A minibinder against a Roseobacteraceae S1 peptidase

The site on this S1 peptidase posed a problem of mixed chemistry. Exposed aromatic side chains, which favor nonpolar cover, lay beside arginines, a histidine and a glutamate, which are costly to shield from water without polar partners. All structures and effects described here came from computation, not from experiment.

Target sequence: MMRRVIPCLLALAWPLAGGIGPALACPDPRAVPARWEAATGRDLWSPAVFPVEAGGDTLLSRCGVGGRGHVRSPPDFLFDLSRMGRYDRLHVRSNADCDTVLLLRDPAGRWHFDDDSGTGRTASLSLADPADGAYAIWVGTYRGRPCRARLTLETF

Starting binder, 64 residues: QRYDEYLERKYMRLKRDLFEGDFDNRDFERRLREFENEIDPDSEFYYKYKILKDFFEDYLRRQQ

The predicted pose of the binder on its target:
Amino acid sequence: MMRRVIPCLLALAWPLAGGIGPALACPDPRAVPARWEAATGRDLWSPAVFPVEAGGDTLLSRCGVGGRGHVRSPPDFLFDLSRMGRYDRLHVRSNADCDTVLLLRDPAGRWHFDDDSGTGRTASLSLADPADGAYAIWVGTYRGRPCRARLTLETF
Amino acid sequence: QRYDEYLERKYMRLKRDLFEGDFDNRDFERRLREFENEIDPDSEFYYKYKILKDFFEDYLRRQQ
Repeated sequence: MMRRVIPCLLALAWPLAGGIGPALACPDPRAVPARWEAATGRDLWSPAVFPVEAGGDTLLSRCGVGGRGHVRSPPDFLFDLSRMGRYDRLHVRSNADCDTVLLLRDPAGRWHFDDDSGTGRTASLSLADPADGAYAIWVGTYRGRPCRARLTLETF
Repeated sequence: QRYDEYLERKYMRLKRDLFEGDFDNRDFERRLREFENEIDPDSEFYYKYKILKDFFEDYLRRQQ
């Protein structure tokens, strides 16, 4: 008397309920970044400049990380920074002809955001007493259109 | 291009002197003002100037 009950085939009905939601995945600092770099605080003393296409389809205001505009779900960059303890500040900024937004997750897991530091031409973040570790960075756009930009990291 | 390289070298010299060098306060303030006068206010060099200015003003406060 063997009960061959196969009620576990209900899995097919499950994935369909979320068909639209997964496309709007929020910024994921653990996703594979588009680019990763290792640098020391000294390497960033002379400003390090990285070309990037600012953009993405994830509406940041729906993600609870304290920002506006559109980013990609995976980071555009992951920077593994070391020997940062000798520097008072890490500056992270983007320049483009469009309205860029800048989202950063620091090694302590804190979120930082800027879309306009009063200039309207540069999104910028100034991090005091920067720690060693992983810095995940997203360079997005206010309206969601892709835009050529430059990301700069500089220690002080 | 040559202009941007020129301004970048001036920026880096000011930064080096501010953080690693010896300078007279009035002379350094003059050099910062001269740098500001050479740069387009809409350029990234104006942002760089503002960073150095903020650090220099912080340095002056610590001289008290």

The site consisted mostly of strand residues, including the target's R89, H91, R93, R150, E154 and F156, with its W45 on a nearby helix. The binder met it with helices 1 and 3. The starting sequence was the first working design.

The first step was Y11->D, in helix 1. With the working design as the baseline, it lowered predicted affinity. The tyrosine had rested against the target's E154 and hydrogen-bonded to it, whereas the aspartate set one negative charge beside another. That exchange probably cost more than the binder's K48 recovered through a new salt bridge to E154. Y11 was kept.

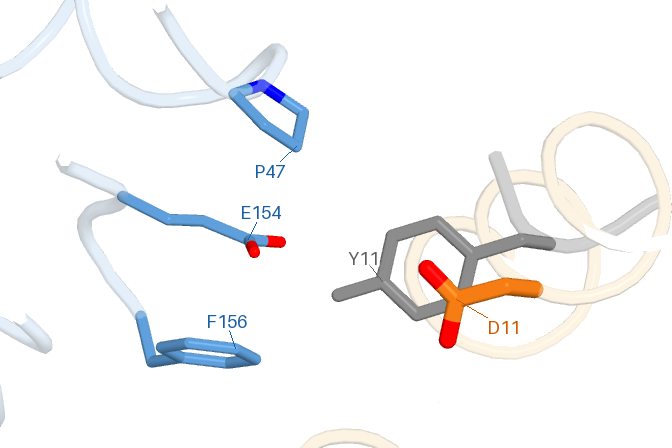
Y11->D near the target's P47, E154 and F156, with the old side chain gray, the new one orange and target residues blue, as in the other close-ups. Dashes in these pictures mark polar contacts in a single prediction; the text counts only contacts that most of the models share.

The next variant combined E8->A in helix 1 with I51->Y in helix 3, and was predicted to bind far less strongly than the working design. No reliable pose emerged. E8 had only grazed the target's P47, while I51 had nestled against its H91 and F156. A tyrosine may have been too bulky there, but the mutations were not separated, and both were dropped.

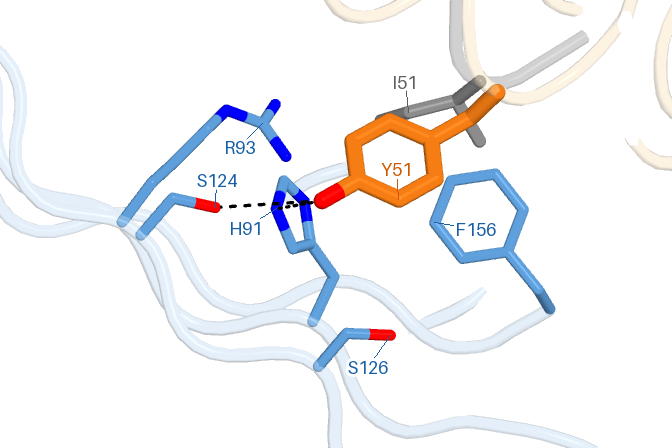
I51->Y with the target's H91, R93, S124, S126 and F156.

With K48->Q, in helix 3, the modelled grip on the target was tighter than before. The lysine had held a positive charge near the target's R93. The neutral glutamine only brushed the target's P47, R93 and E154, and the binder's Y11 gained contact with P47. Relief of repulsion seemed the likeliest explanation. This variant became the working design.

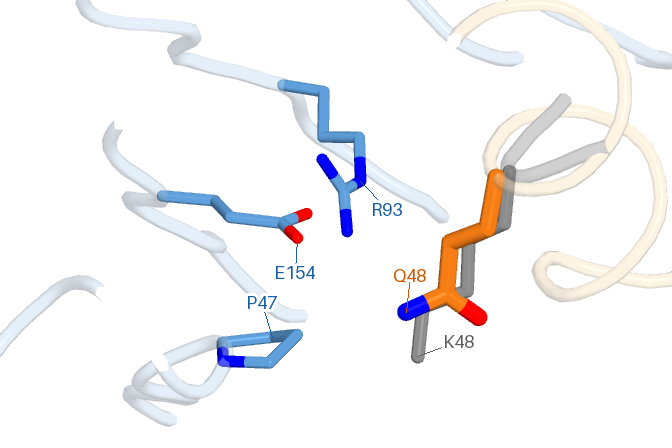
K48->Q with the target's P47, R93 and E154.

For K15->R with E20->Q, both in helix 1, predicted affinity fell sharply. The complex could not be modelled with confidence. K15 had hydrogen-bonded to the target's backbone at W45 and T155, formed a salt bridge with E154, and lain along W45 and F156. E20 had hardly reached W45. Arginine keeps the charge, but its broad, flat tip may not have fitted where the compact amine did. Neither mutation was tested alone or retained.

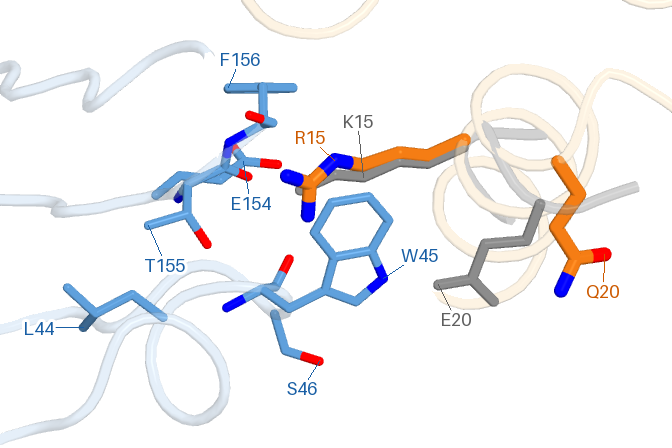
The K15->R, E20->Q variant laid onto the earlier pose, with the target's W45, E154, T155 and F156.

With F19->R in helix 1 and Q48->R in helix 3, the binder appeared in the model to bind less tightly. F19 had touched both W45 and F156 of the target. R19 kept W45 and hydrogen-bonded to the backbone of the target's R86, but lost F156. R48 touched the target's P47 and brought positive charge back beside its R93. Either change could have hurt, and both were discarded.

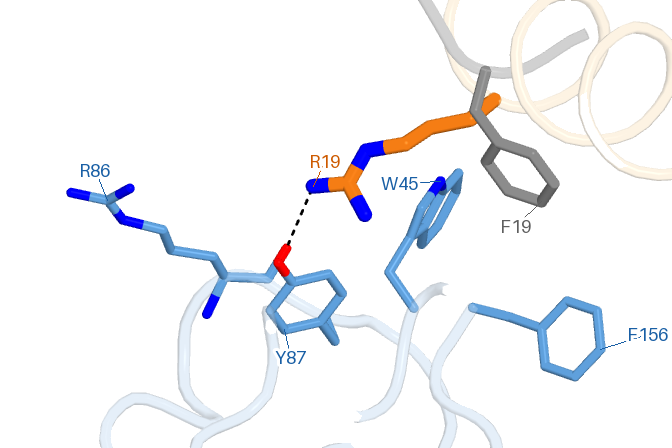
F19->R with the target's W45, R86, Y87 and F156.

Against the same baseline, K15->Y with Y47->F, in helix 3, lowered predicted affinity. The binder adopted a different pose. Y15 met the target's L59 and R62 and hydrogen-bonded to the backbone of D57 and L59, while F47 lay against the target's G144, R145 and P146. The original pose may have depended on the lysine's polar network, or on the hydrogen bond from Y47 to the target's S124. The working design was unchanged.

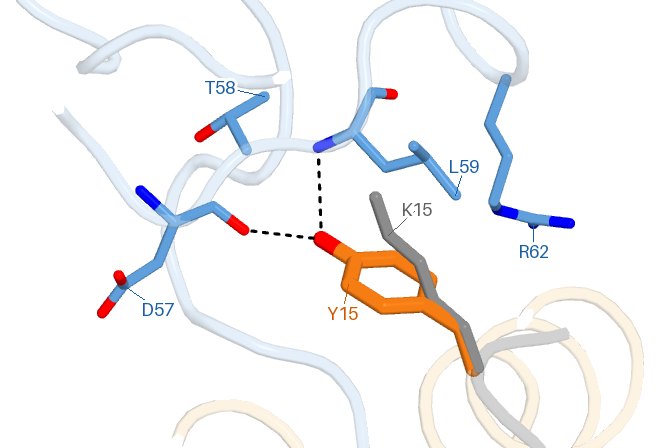
K15->Y with the old binder laid onto the new pose, beside the target's D57, T58, L59 and R62.

The variant carrying E8->S and the loop mutation D40->P was predicted to bind more strongly than the working design. Neither position made lasting contact with the target, before or after. The binder's Y47 left the target's R93 and S124 and hydrogen-bonded to T122. Proline might have stiffened the loop ahead of helix 3, and each mutation removed a negative charge, but the contacts did not explain the gain. Both were carried forward.

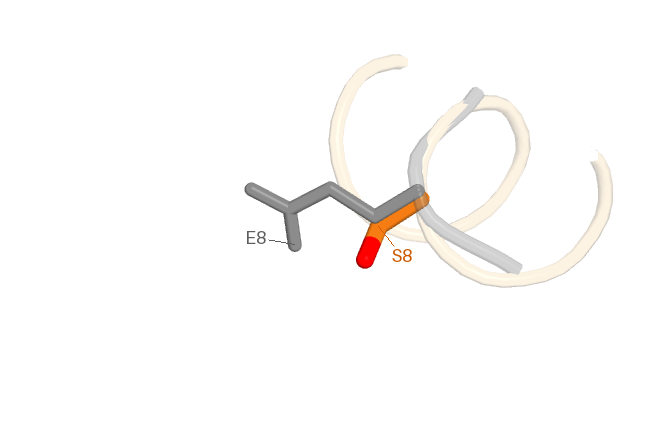
E8->S, with no target residue close enough to be drawn.

With K15->W and Y47->L, the predicted grip was much looser than before. The model gave no dependable placement. Tryptophan could not reproduce the lysine's salt bridge to the target's E154, and leucine had no hydroxyl to offer its T122. As with the earlier mutations at these positions, lost polar pairing was a plausible cause, and the pair was set aside.

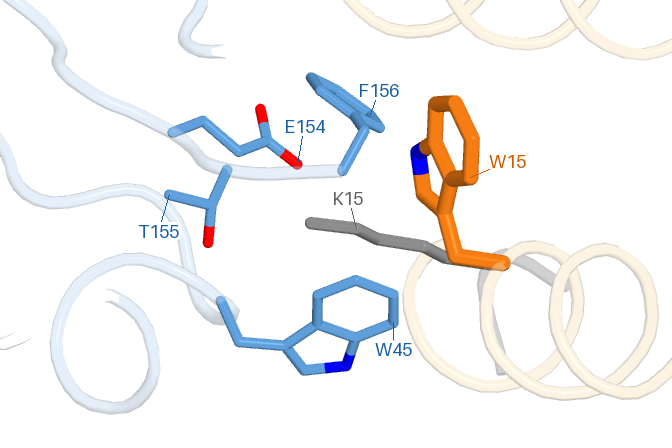
The K15->W variant laid onto the earlier pose, with the target's W45, E154, T155 and F156.

For Y11->S with E20->Q, computed affinity fell a long way. Neither new residue held contact with the target. Serine retained a hydroxyl but was apparently too short to replace the tyrosine against the target's P47 and E154. The binder's Y47 also lost its hydrogen bond to the target's T122. The result agreed with Y11->D, although a contribution from E20->Q could not be excluded. Neither was adopted.

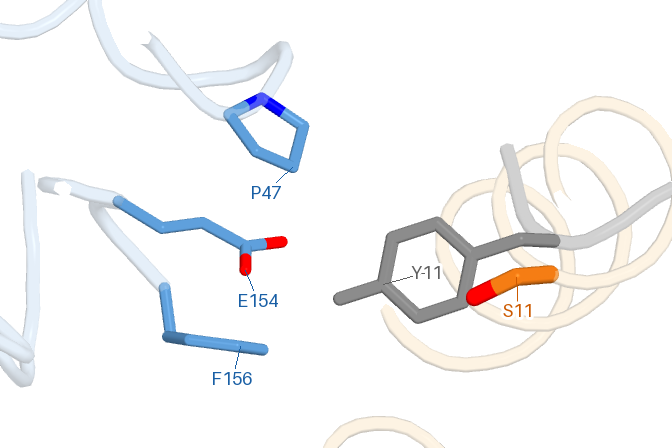
Y11->S with the target's P47, E154 and F156.

With D58->E, in helix 3, the binder was predicted to bind about as tightly as before. Neither acid engaged the target, so the extra methylene presumably had little to act on. The working design kept D58.

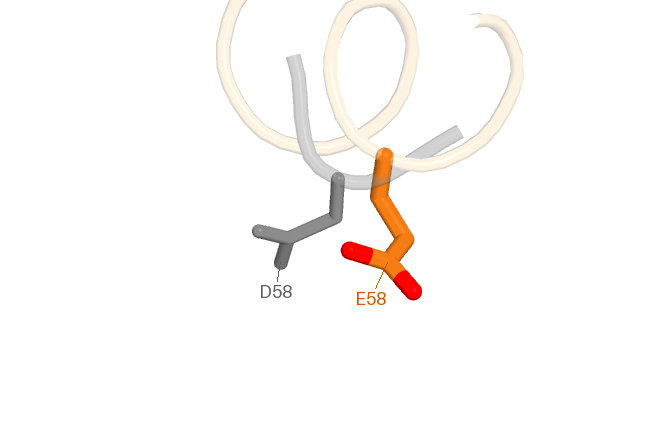
D58->E, with no target residue within drawing range.

Relative to the working design, M12->I in helix 1 with L52->P in helix 3 greatly lowered predicted affinity. Methionine had spanned the target's W45 and S46, but isoleucine reached only S46. Position 52 went from grazing the target's F156 to touching its R93, and the binder's I51 lost the target's H91 and F156. Proline lacks the backbone NH that a helix needs and may have distorted helix 3. Both mutations were dropped.

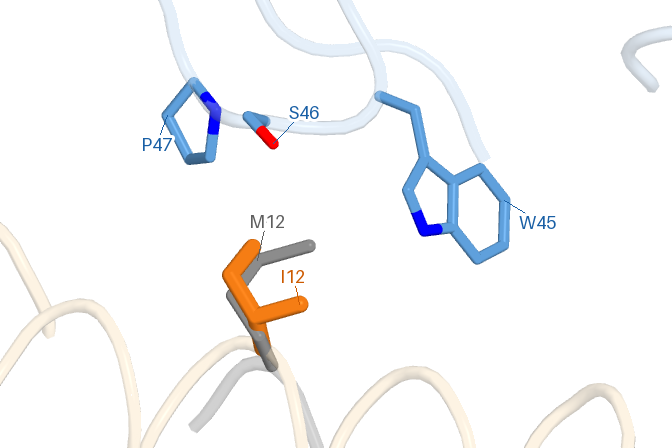
M12->I with the target's W45, S46 and P47.

The variant with I51->D and D58->E was predicted to bind more strongly than the working design. Isoleucine had offered only nonpolar contact to the target's H91, R93 and F156. Aspartate hydrogen-bonded to H91 and still touched F156, despite lying near the target's negative E154. The binder's E44 gained a salt bridge to R93, and its Y47 settled against the target's R93 and N95. E58 remained out of contact and had made little difference alone, so the gain most likely came from D51. Both entered the working design.

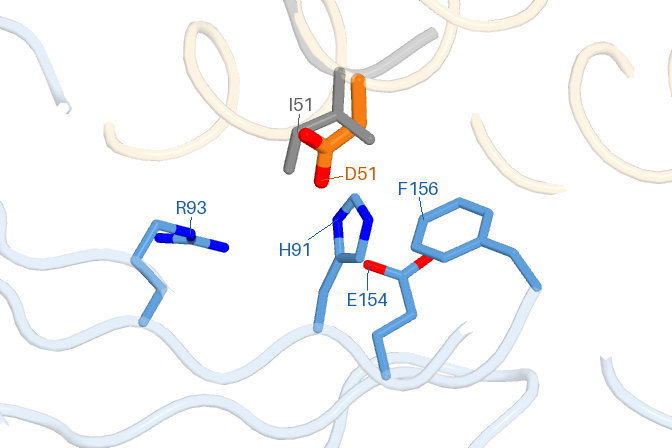
I51->D with the target's H91, R93, E154 and F156.

With M12->F and D51->A, the modelled grip was far looser than before. F12 kept the target's W45 but lost S46. A51 still touched the target's F156 but could not hydrogen-bond to H91, and the binder's F55 also lost H91. This fitted a role for polar pairing at position 51, though the change at 12 may have shared the cost. Neither was kept.

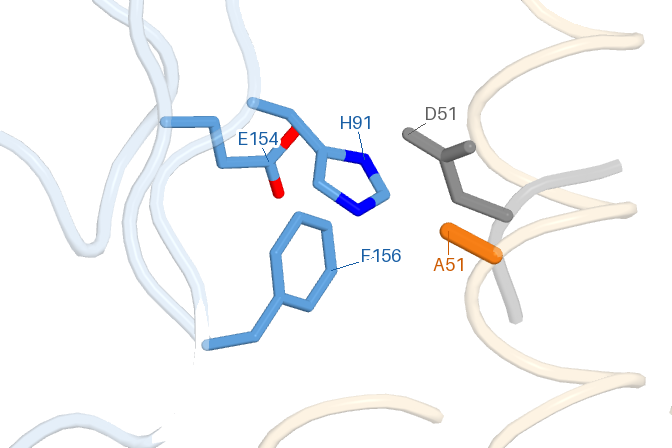
D51->A with the target's H91, E154 and F156.

For Y47->H with F55->V, both in helix 3, predicted affinity fell steeply. H47 hydrogen-bonded to the target's N95 and T122, so polar contact survived there. F55 had covered the target's R89, H91 and F156, whereas the small valine reached only F156. The salt bridge to the target's R93 passed from the binder's E44 to D51. Lost aromatic coverage was a plausible cause, though not isolated, and the working design stood.

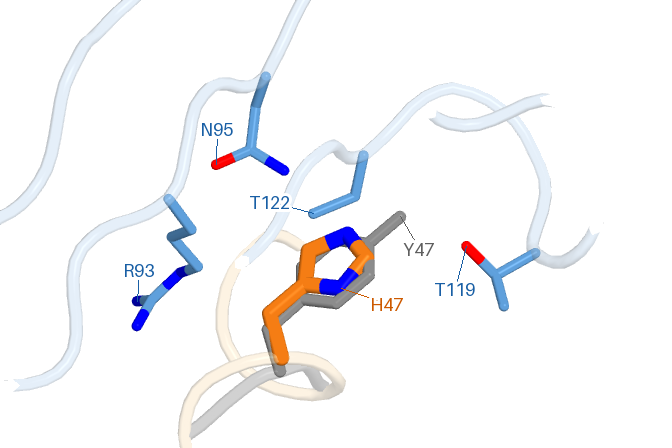
Y47->H with the target's R93, N95, T119 and T122.

With M12->N and D51->L, the binder appeared in the model to bind much less tightly. Asparagine lost the target's W45 and only skimmed its S46 and P47. Leucine touched the target's H91 and F156 without a hydrogen bond, and the binder's E44 lost its salt bridge to R93. The pair seemed to put polar chemistry where nonpolar suited, and the reverse. It was discarded.

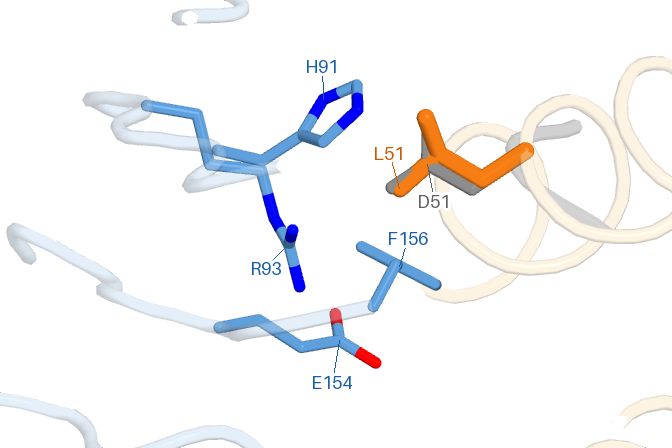
D51->L with the target's H91, R93, E154 and F156.

Measured against the working design in the model, E44->Y with F55->Y, both in helix 3, lowered predicted affinity. E44 had formed salt bridges with the target's R93 and R150, while Y44 merely leaned on its V49 and R150. Y55 preserved the phenylalanine's contacts and added a hydrogen bond to the target's H91. The lost charge at 44 therefore seemed the likelier cause, even though the binder's D51 now paired with R93. Neither mutation was carried forward.

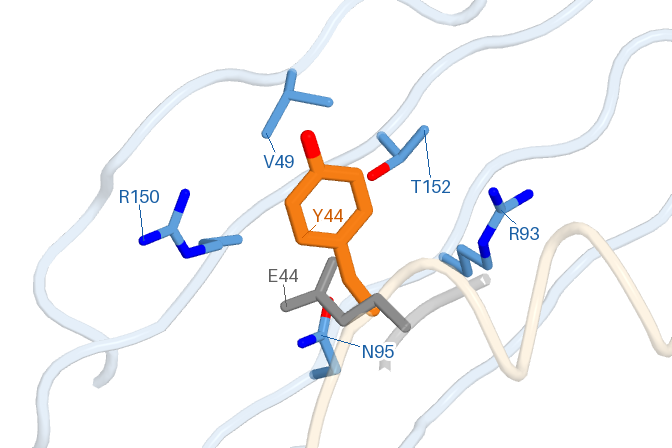
E44->Y with the target's V49, R93, N95, R150 and T152.

The variant with E44->W and D51->E was predicted to bind less strongly than the working design. W44 lay against the target's R150 without the former salt bridges. E51 kept the hydrogen bond to the target's H91 and reached R93 for a salt bridge, still close to E154. Again, the added contacts apparently did not make up for an aromatic ring replacing the acid at 44. Both were dropped.

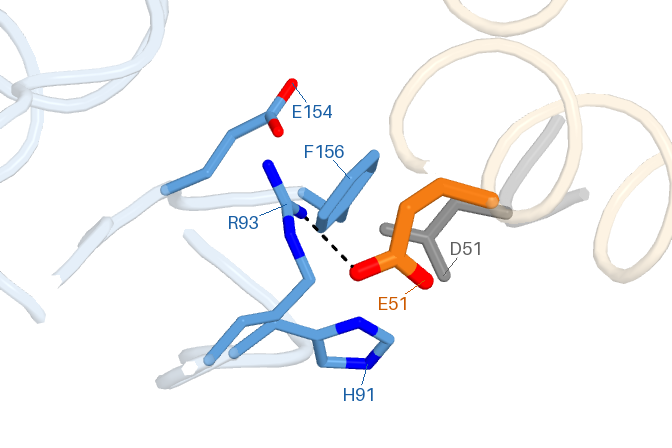
D51->E with the target's H91, R93, E154 and F156.

With F19->L, the predicted grip was far looser than before. Leucine still touched the target's W45 and F156, but further off the binder's Y47 lost the target's T122 and its E44 lost N95. The contacts at 19 did not account for so large a drop. A flat ring may seat against these aromatics better than leucine or arginine, and so help position the whole binder. F19 was kept.

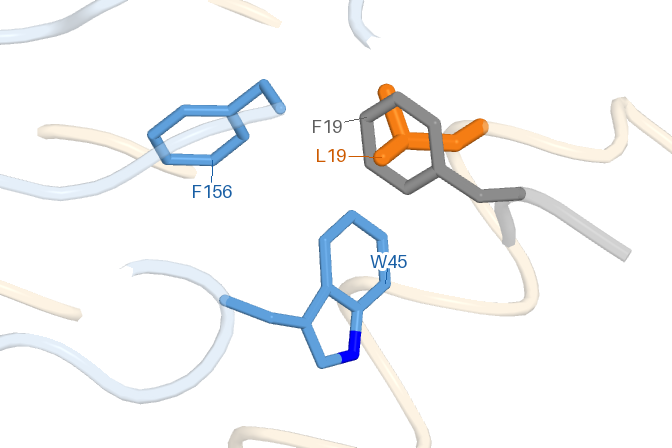
F19->L with the target's W45 and F156.

The best design overall carried E8->S, D40->P, K48->Q, I51->D and D58->E. It was predicted to bind far more strongly than the starting binder, with a confidently modelled interface.

Final binder: QRYDEYLSRKYMRLKRDLFEGDFDNRDFERRLREFENEIPPDSEFYYQYKDLKDFFEEYLRRQQ

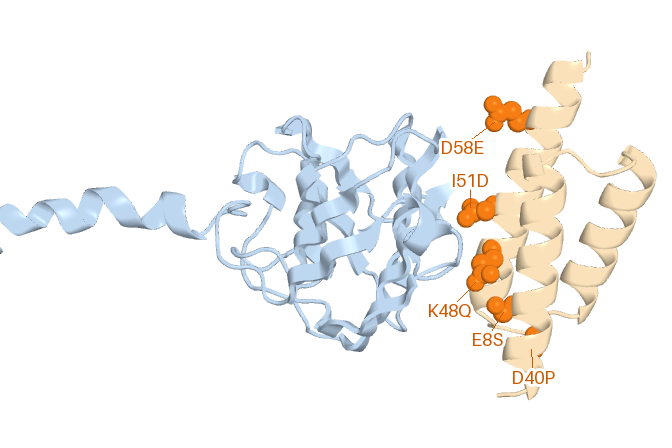
The whole final complex, with the target pale blue, the binder pale orange and the side chains that differ from the start as orange spheres.

For the target's W45 and F156, the predictions favored phenylalanine at binder position 19, flanked by a flexible methionine at 12 and a lysine at 15 that paired with the target's backbone and E154. Tyrosine at 11 supplied both reach and a hydrogen bond to E154. Along the target's basic strands, they favored glutamate at binder position 44 for R93 and R150, tyrosine at 47 for N95 and T122, neutral glutamine at 48, a short acid at 51 for H91, and an aromatic ring at 55 over R89, H91 and F156.

The predictions disfavored positive charge at binder position 48, an acid at 11, smaller side chains in place of the interface aromatics, replacement of K15 or E44, and proline inside helix 3. The evidence was most direct at 11, 19, 48 and 51, while the other preferences rested on paired mutations and remained less certain.